# Side-chain replacements in a nanobody against a DUF6455 protein

The starting design is a 118-residue nanobody modelled against helix and loop residues of a DUF6455 domain-containing protein from Roseobacteraceae.

Target sequence: MQRMLGDPARHFFMTRGVARVMGLNLGAAMACGTLDPHHYEEMVTRCRGCALVEACEEWLSARVEVSAAPPPGCCNAATLSRLKAGR

Starting design: EVQLVESGGGVVQPGGSLRLSCAASGFTISRVFMYWYRQAAGIERELIATITPSGRTAYVDSVKGRFTISRDNSENTMYLQMNSLRAEDTGLYYCARPKSPYSTEYYWGQGTLVTVSS

This is the structural model for those sequences.
């Protein structure tokens, strides 16, 4: 599927933001080896291809407690769920 | 009691249109994220569209430009207008909401079947 990739900085913060709302620290995961830095770069790239950006941003702004799951349709759902379960 | 009841499915030819409805009860539809999913035989349910509490809409690429999600707050009902239907749109269509903002569990309707065939 061809789609213009979103802004790298926006999606860097969205990727980390979704993880943080789930109680995950992607920086710490990379430091301790549970997340490969190349896999992290792929996560950001997947997020840049997301069709649901505006809904994701509203979803993030509405979180006041730790979420068990990423927003529906998140391109990184499988990776984020695996990281949450492994912690 | 939260209930979601989908309707409006049927058999149409390629290029045709259908309008699905999701009648909600037990909660105010405009206060939660609402979703349309679909499921073809042998495949996992896939998200196709969402409408946010503020009324923003978003669509996956496979339906963007052909499907329009909307809601009528006075009727507590969400809609999915499907135009330019294709064979690959065939499947069971569900409306859904999370049981809570923090849960992995969802309230689902029973689904309404859409068949696109010549």
């Amino acid at each position: 599927m061809q789609r213009m990739l979103g802004d790298p900085a926006r999606h860097f913060f969205m990727t980390r933001g979704v993880a943080r709302v789930m109680g995950l620290n992607l920086g710490a995961a990379m430091a301790c080896g549970t997340l490969d830095p190349h896999h992290y770069e792929e996560m950001v790239t997947r997020c840049r291809g997301c069709a649901l950006v505006e809904a994701c941003e509203e979803w993030l702004s509405a979180r006041v407690e730790v979420s068990a799951a990423p927003p529906p349709g998140c391109c990184n759902a499988a990776t984020l769920s695996r990281l949450k379960a492994g912690r | 009691e939260v209930q979601l009841v989908e309707s409006g499915g049927g058999v149409v030819q390629p290029g045709g249109s259908l309008r699905l409805s999701c009648a909600a009860s037990g909660f105010t539809i405009s206060r939660v994220f609402m979703y349309w999913y679909r499921q073809a035989a042998g495949i996992e349910r896939e998200l196709i569209a969402t409408i946010t509490p503020s009324g923003r809409t978003a669509y996956v690429d496979s339906v963007k430009g052909r499907f329009t999600i909307s809601r009528d707050n006075s009727e507590n009902t969400m809609y999915l207008q499907m135009n330019s239907l294709r064979a690959e749109d065939t499947g069971l269509y569900y409306c859904a909401r999370p049981k809570s903002p923090y849960s992995t569990e969802y309230y689902w309707g029973q689904g309404t079947l859409v068949t696109v065939s010549s």

Numbering runs sequentially along each chain and follows no antibody scheme. Every structure and effect described here is computed, not measured.

In the binder's first loop, CDR1, Phe33 lies against target Glu58 and Trp59, while Tyr35 joins framework Leu47 against target Pro72. In CDR2, Thr52 and Ser54 hydrogen-bond to target Glu58, and Ala58 rests on target Leu52. CDR3 follows the target loop from Arg63 to Ala68. Each round modifies the baseline, meaning the best design so far.

## Round 1: tryptophan in place of Tyr106

The binder bearing tryptophan in place of Tyr106 is predicted to outperform the starting design. This CDR3 tyrosine only grazes target Pro72, whereas tryptophan packs against it, plausibly burying more of the proline's nonpolar ring. The variant becomes the baseline.

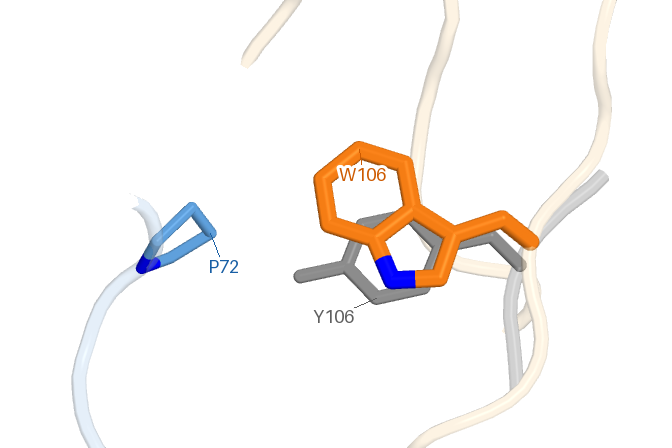
Tryptophan (orange) in place of Tyr106 (gray), with target Pro72 (blue). Here and below, any dashes link polar atoms that lie close in one sampled model; a bond that most other predictions lack is treated as absent in the text.

## Round 2: lysine in place of Phe33

Lysine in place of Phe33 greatly weakens predicted affinity. Phenylalanine offers a flat face to target Glu58 and Trp59. Lysine might seem a good partner for the glutamate, but the variant has no reliable pose, so lost ring packing is only a likely cause. Phe33 stays.

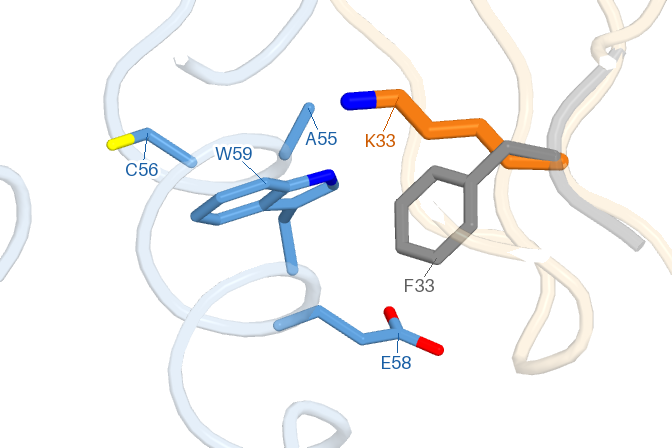
Lysine in place of Phe33, laid onto the earlier pose, with target Ala55, Glu58 and Trp59.

## Round 3: isoleucine in place of Tyr35

Isoleucine in place of Tyr35 is predicted to leave the binder far less able to bind. Tyrosine sits against target Pro72, which a shorter, branched side chain may fail to cover, although the variant cannot be placed with confidence. The baseline stands.

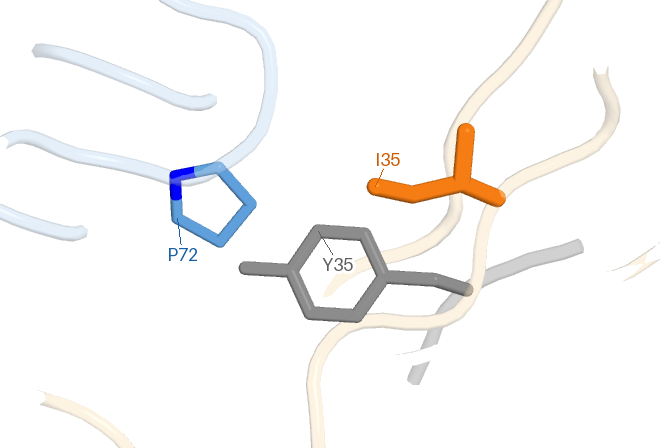
Isoleucine in place of Tyr35, with target Pro72.

## Round 4: valine in place of Phe33, histidine in place of Tyr59

With valine in place of Phe33 and histidine in place of Tyr59, the binder is expected to bind far less tightly. Valine removes the ring lying on target Glu58 and Trp59, while binder Tyr59 in CDR2 only brushes target Ala51 and Leu52. No dependable pose emerges, and the two effects cannot be separated. Neither replacement is kept.

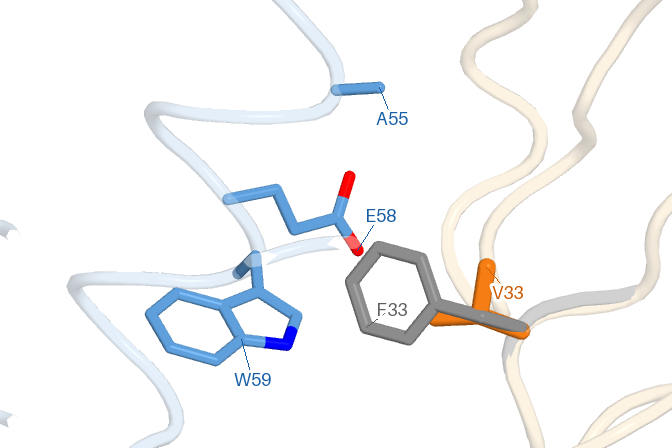
Valine in place of Phe33, laid onto the earlier pose, with target Ala55, Glu58 and Trp59.

## Round 5: glutamate in place of Ala58

With glutamate in place of Ala58, the modelled complex seems more tightly bound. Alanine reaches only target Leu52. Glutamate also lies against target Glu54 and hydrogen-bonds to the backbone of target Val53, Glu54 and Ala55.

Backbone NH groups at the start of a helix often welcome a carboxylate, which may outweigh repulsion from target Glu54 here. Binder Glu58, distinct from the target's own Glu58, joins the baseline.

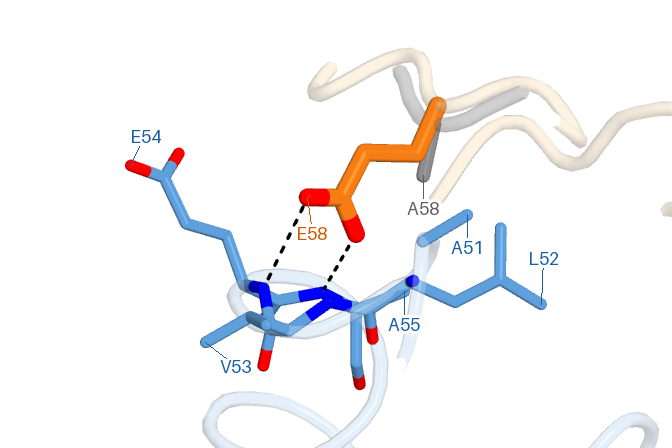
Glutamate in place of Ala58, with target Ala51 through Ala55.

## Round 6: valine in place of Pro101

The variant with valine in place of Pro101 is predicted to bind worse. In this baseline, the CDR3 proline lightly touches target Trp59, Arg63 and Ser67. Valine gains backbone hydrogen bonds with target Ser67 and Ala68, but binder Tyr102 loses its hydrogen bond to the target Val64 backbone and its packing on Ser67. The trade may be unfavorable, and Pro101 stays.

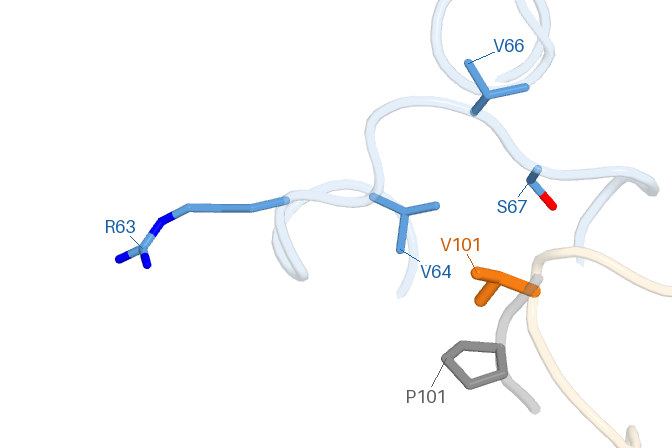
Valine in place of Pro101, with target Arg63, Val64, Val66 and Ser67.

## Round 7: glutamate, proline and tyrosine at 98, 99 and 104

The binder bearing glutamate in place of Pro98, proline in place of Lys99 and tyrosine in place of Thr104 is predicted to outperform the baseline. Within CDR3, position 98 exchanges a faint touch on target Pro72 for a salt bridge with target Arg63. Position 99 has no steady contact either way, and 104 still rests on target Ala68.

Binder Leu47 gains packing on target Pro72, while Tyr102 loses the same contacts as in round 6. The charge pair is an attractive explanation, but its effect is not isolated. All three replacements carry forward.

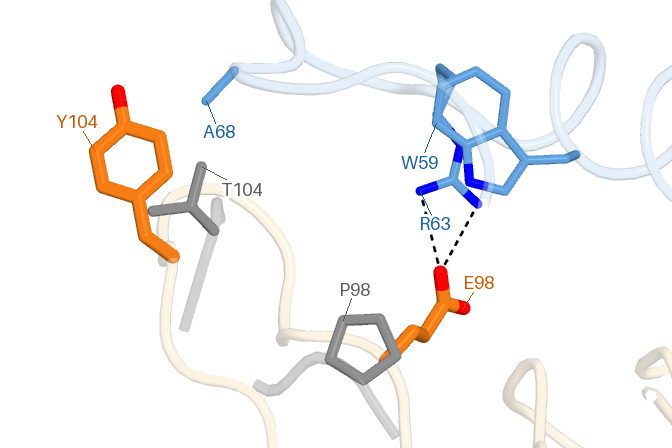
Tyrosine in place of Thr104 and glutamate in place of Pro98, the old binder laid onto the new pose, with target Trp59, Arg63 and Ala68.

## Round 8: histidine in place of Tyr102, leucine in place of Trp106

Together, histidine in place of Tyr102 and leucine in place of Trp106 improve predicted affinity. Tyrosine leans on target Glu65, whereas histidine only skims Glu65 and Ala68. Leucine maintains the packing on target Pro72.

Elsewhere, binder Leu47 meets target Leu52, binder Tyr104 reaches target Ala69, and binder Pro101 forms a backbone-to-backbone hydrogen bond with target Ala68. Smaller side chains may let their neighbors settle closer. Both enter the baseline.

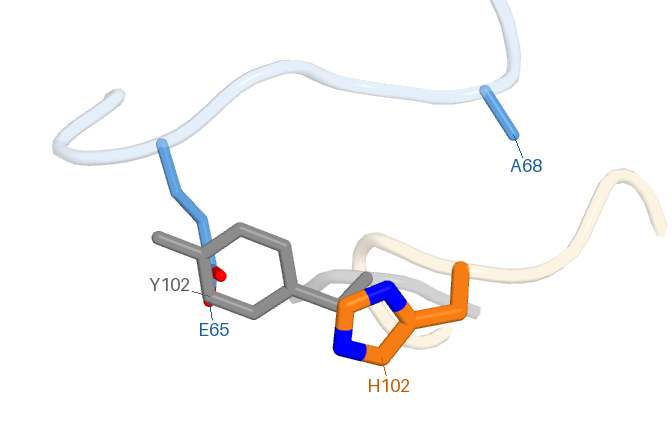
Histidine in place of Tyr102, the old binder laid onto the new pose, with target Glu65 and Ala68.

## Round 9: threonine in place of Tyr35

Threonine in place of Tyr35 is expected to leave the binder much less able to bind. Threonine has a hydroxyl too, but lacks the ring available to cover target Pro72. The pose is uncertain, though the result echoes isoleucine's and suggests that the ring matters. Tyr35 stays.

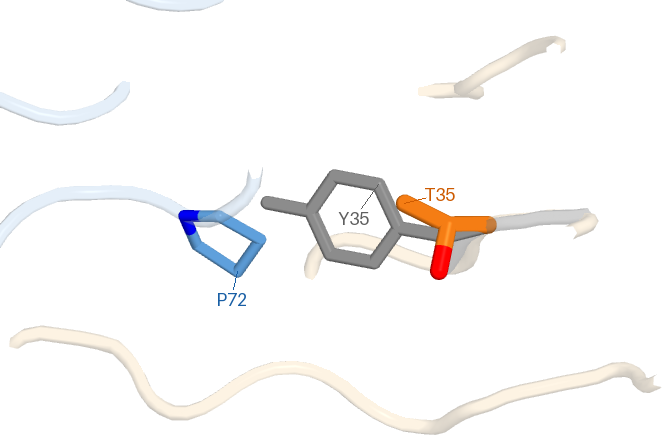
Threonine in place of Tyr35, laid onto the earlier pose, with target Pro72.

## Round 10: leucine, proline and aspartate at 33, 35 and 58

With leucine in place of Phe33, proline in place of Tyr35 and aspartate in place of Glu58, the binder is expected to bind far less tightly. Position 33 moves from target Glu58 and Trp59 to Ala55 and Pro72, and position 35 now scarcely reaches that proline.

Aspartate drops the hydrogen bond to the target Val53 backbone. Binder Arg56 loses its salt bridge with target Glu58, although binder Glu98 gains packing on target Pro72. Any of the three replacements could contribute, and none is kept.

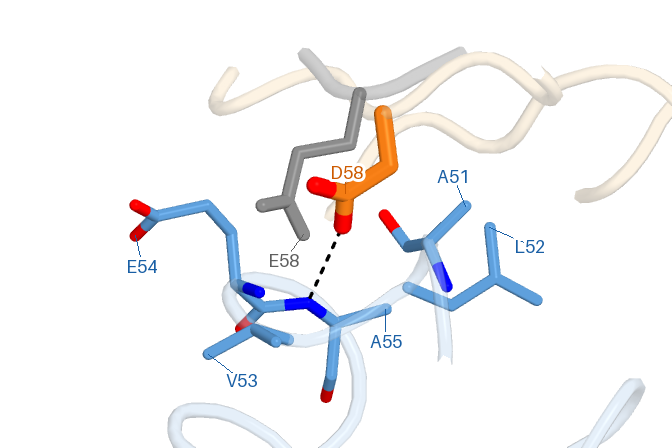
Aspartate in place of binder Glu58, with target Ala51 through Ala55.

## Round 11: isoleucine in place of Phe33

With isoleucine in place of Phe33, the modelled complex seems far more loosely bound. The ring against target Glu58 and Trp59 is gone, and no trustworthy pose results. Being hydrophobic is apparently not enough here, so flat aromatic shape probably counts. The baseline holds.

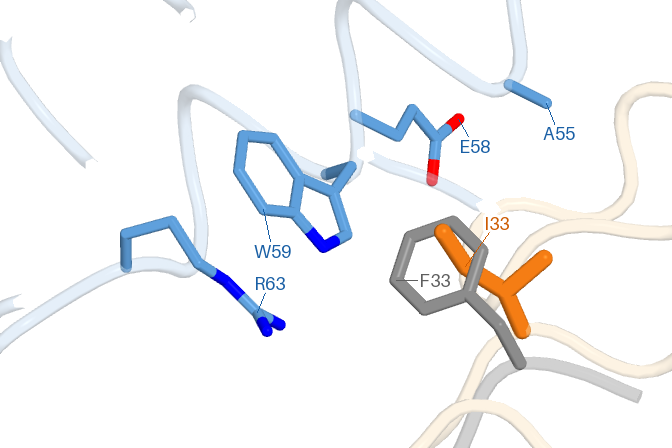
Isoleucine in place of Phe33, with target Ala55, Glu58, Trp59 and Arg63.

## Round 12: alanine in place of Pro101

The variant with alanine in place of Pro101 is predicted to bind about as well as the baseline. Both residues rest on target Glu65 and hydrogen-bond through the backbone to target Ala68, so the proline ring seems dispensable. With no clear gain, Pro101 stays.

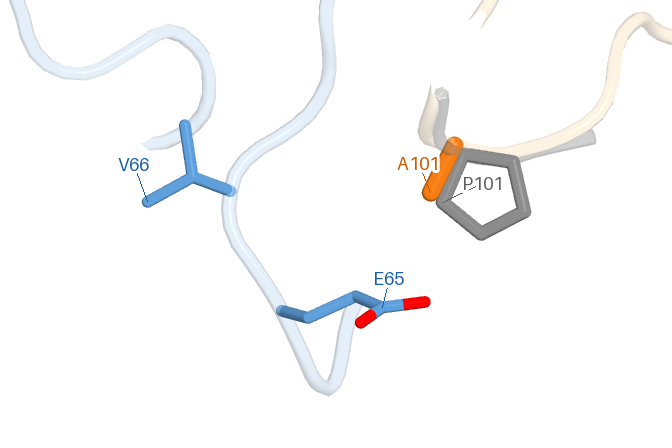
Alanine in place of Pro101, with target Glu65 and Val66.

## Round 13: phenylalanine in place of Glu98

The binder bearing phenylalanine in place of Glu98 is predicted to fall far below the baseline. Phenylalanine cannot form the salt bridge with target Arg63, and the variant has no convincing pose. This supports a role for the charge pair, though the ring's bulk could also be responsible. Glu98 remains.

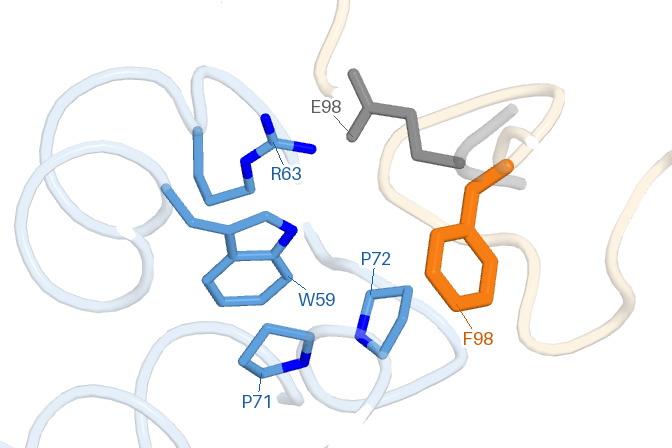
Phenylalanine in place of Glu98, laid onto the earlier pose, with target Trp59, Arg63 and Pro72.

## Round 14: threonine in place of Pro101

Threonine in place of Pro101 leaves predicted affinity about as it is. It keeps the packing on target Glu65 but loses the backbone bond with target Ala68, suggesting that bond adds little. Threonine is branched like valine, so branching alone is unlikely to explain round 6, which also has a different baseline. Pro101 is retained.

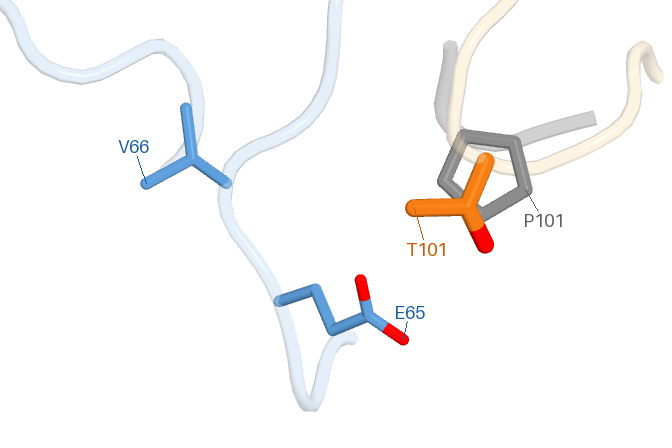
Threonine in place of Pro101, with target Glu65 and Val66.

## Round 15: aspartate, lysine and tyrosine at 58, 99 and 106

Aspartate in place of Glu58, lysine in place of Pro99 and tyrosine in place of Leu106 are predicted to leave the binder far less able to bind. The shorter acid adds packing on target Ala55 but again misses the Val53 backbone. Lysine loses proline's light touch on target Pro72, while tyrosine packs there as leucine does.

Binder Leu47, Arg56 and Pro101 lose contacts with target Leu52, Glu58 and Glu65, respectively, as binder His102 settles against Glu65. The cause cannot be assigned to one replacement, and the baseline stands.

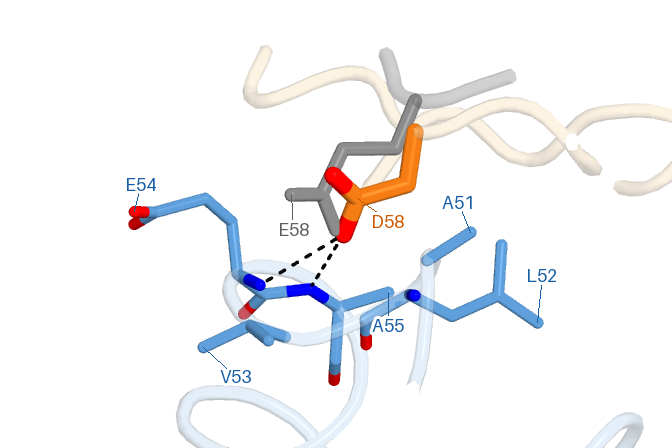
Aspartate in place of binder Glu58, with target Ala51 through Ala55.

## Round 16: lysine, alanine and glutamine at 35, 56 and 102

With lysine in place of Tyr35, alanine in place of Arg56 and glutamine in place of His102, the binder is expected to bind much less tightly. The replacements remove the ring on target Pro72 and CDR2's salt bridges with target Glu54 and Glu58, and alter a residue that skims target Glu65 and Ala68. The pose is too uncertain to reveal new contacts, and none of the three is kept.

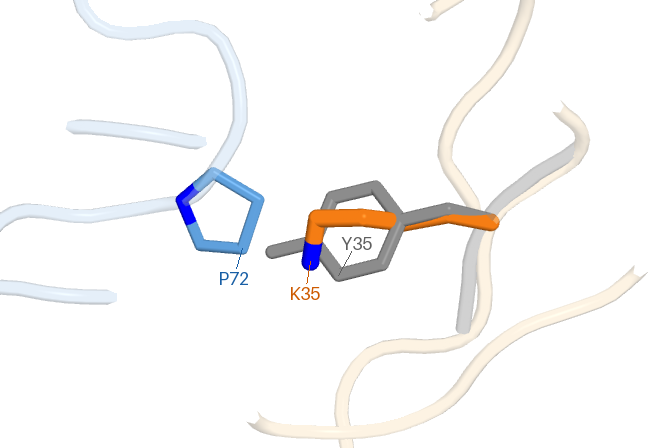
Lysine in place of Tyr35, laid onto the earlier pose, with target Pro72.

## The resulting design

The best design is that of round 8, predicted to bind far better than the start. It carries Glu58, Glu98, Pro99, His102, Tyr104 and Leu106, and its interface is modelled with confidence.

Final sequence: EVQLVESGGGVVQPGGSLRLSCAASGFTISRVFMYWYRQAAGIERELIATITPSGRTEYVDSVKGRFTISRDNSENTMYLQMNSLRAEDTGLYYCAREPSPHSYELYWGQGTLVTVSS

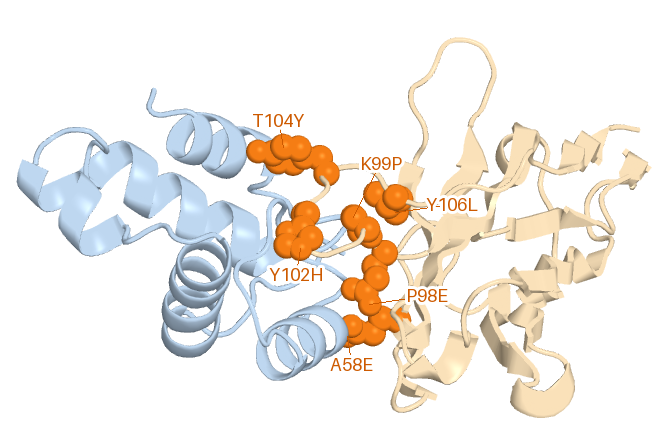
The final complex, with the target pale blue, the binder pale orange and side chains that differ from the start as orange spheres.

## What this target wants from a binder

The predictions favor two aromatic residues in CDR1: phenylalanine at 33 against target Glu58 and Trp59, and tyrosine at 35 against target Pro72. They also favor two glutamates, one at 58 for the backbone of target Val53 through Ala55 and one at 98 for target Arg63. Binder Thr52, Ser54 and Arg56 supply polar partners for target Glu58, though none is tested alone.

The rest of CDR3 appears more flexible. Either tryptophan or leucine at 106 can cover target Pro72, and 101 tolerates alanine or threonine. Pro99, His102 and Tyr104 are supported only in combinations.

The predictions argue against giving up either CDR1 ring, against phenylalanine at 98 and, in the setting tried, against valine at 101. Aspartate at 58 also deserves caution: it appears only alongside other replacements, but both times it reaches less of the target backbone than glutamate does.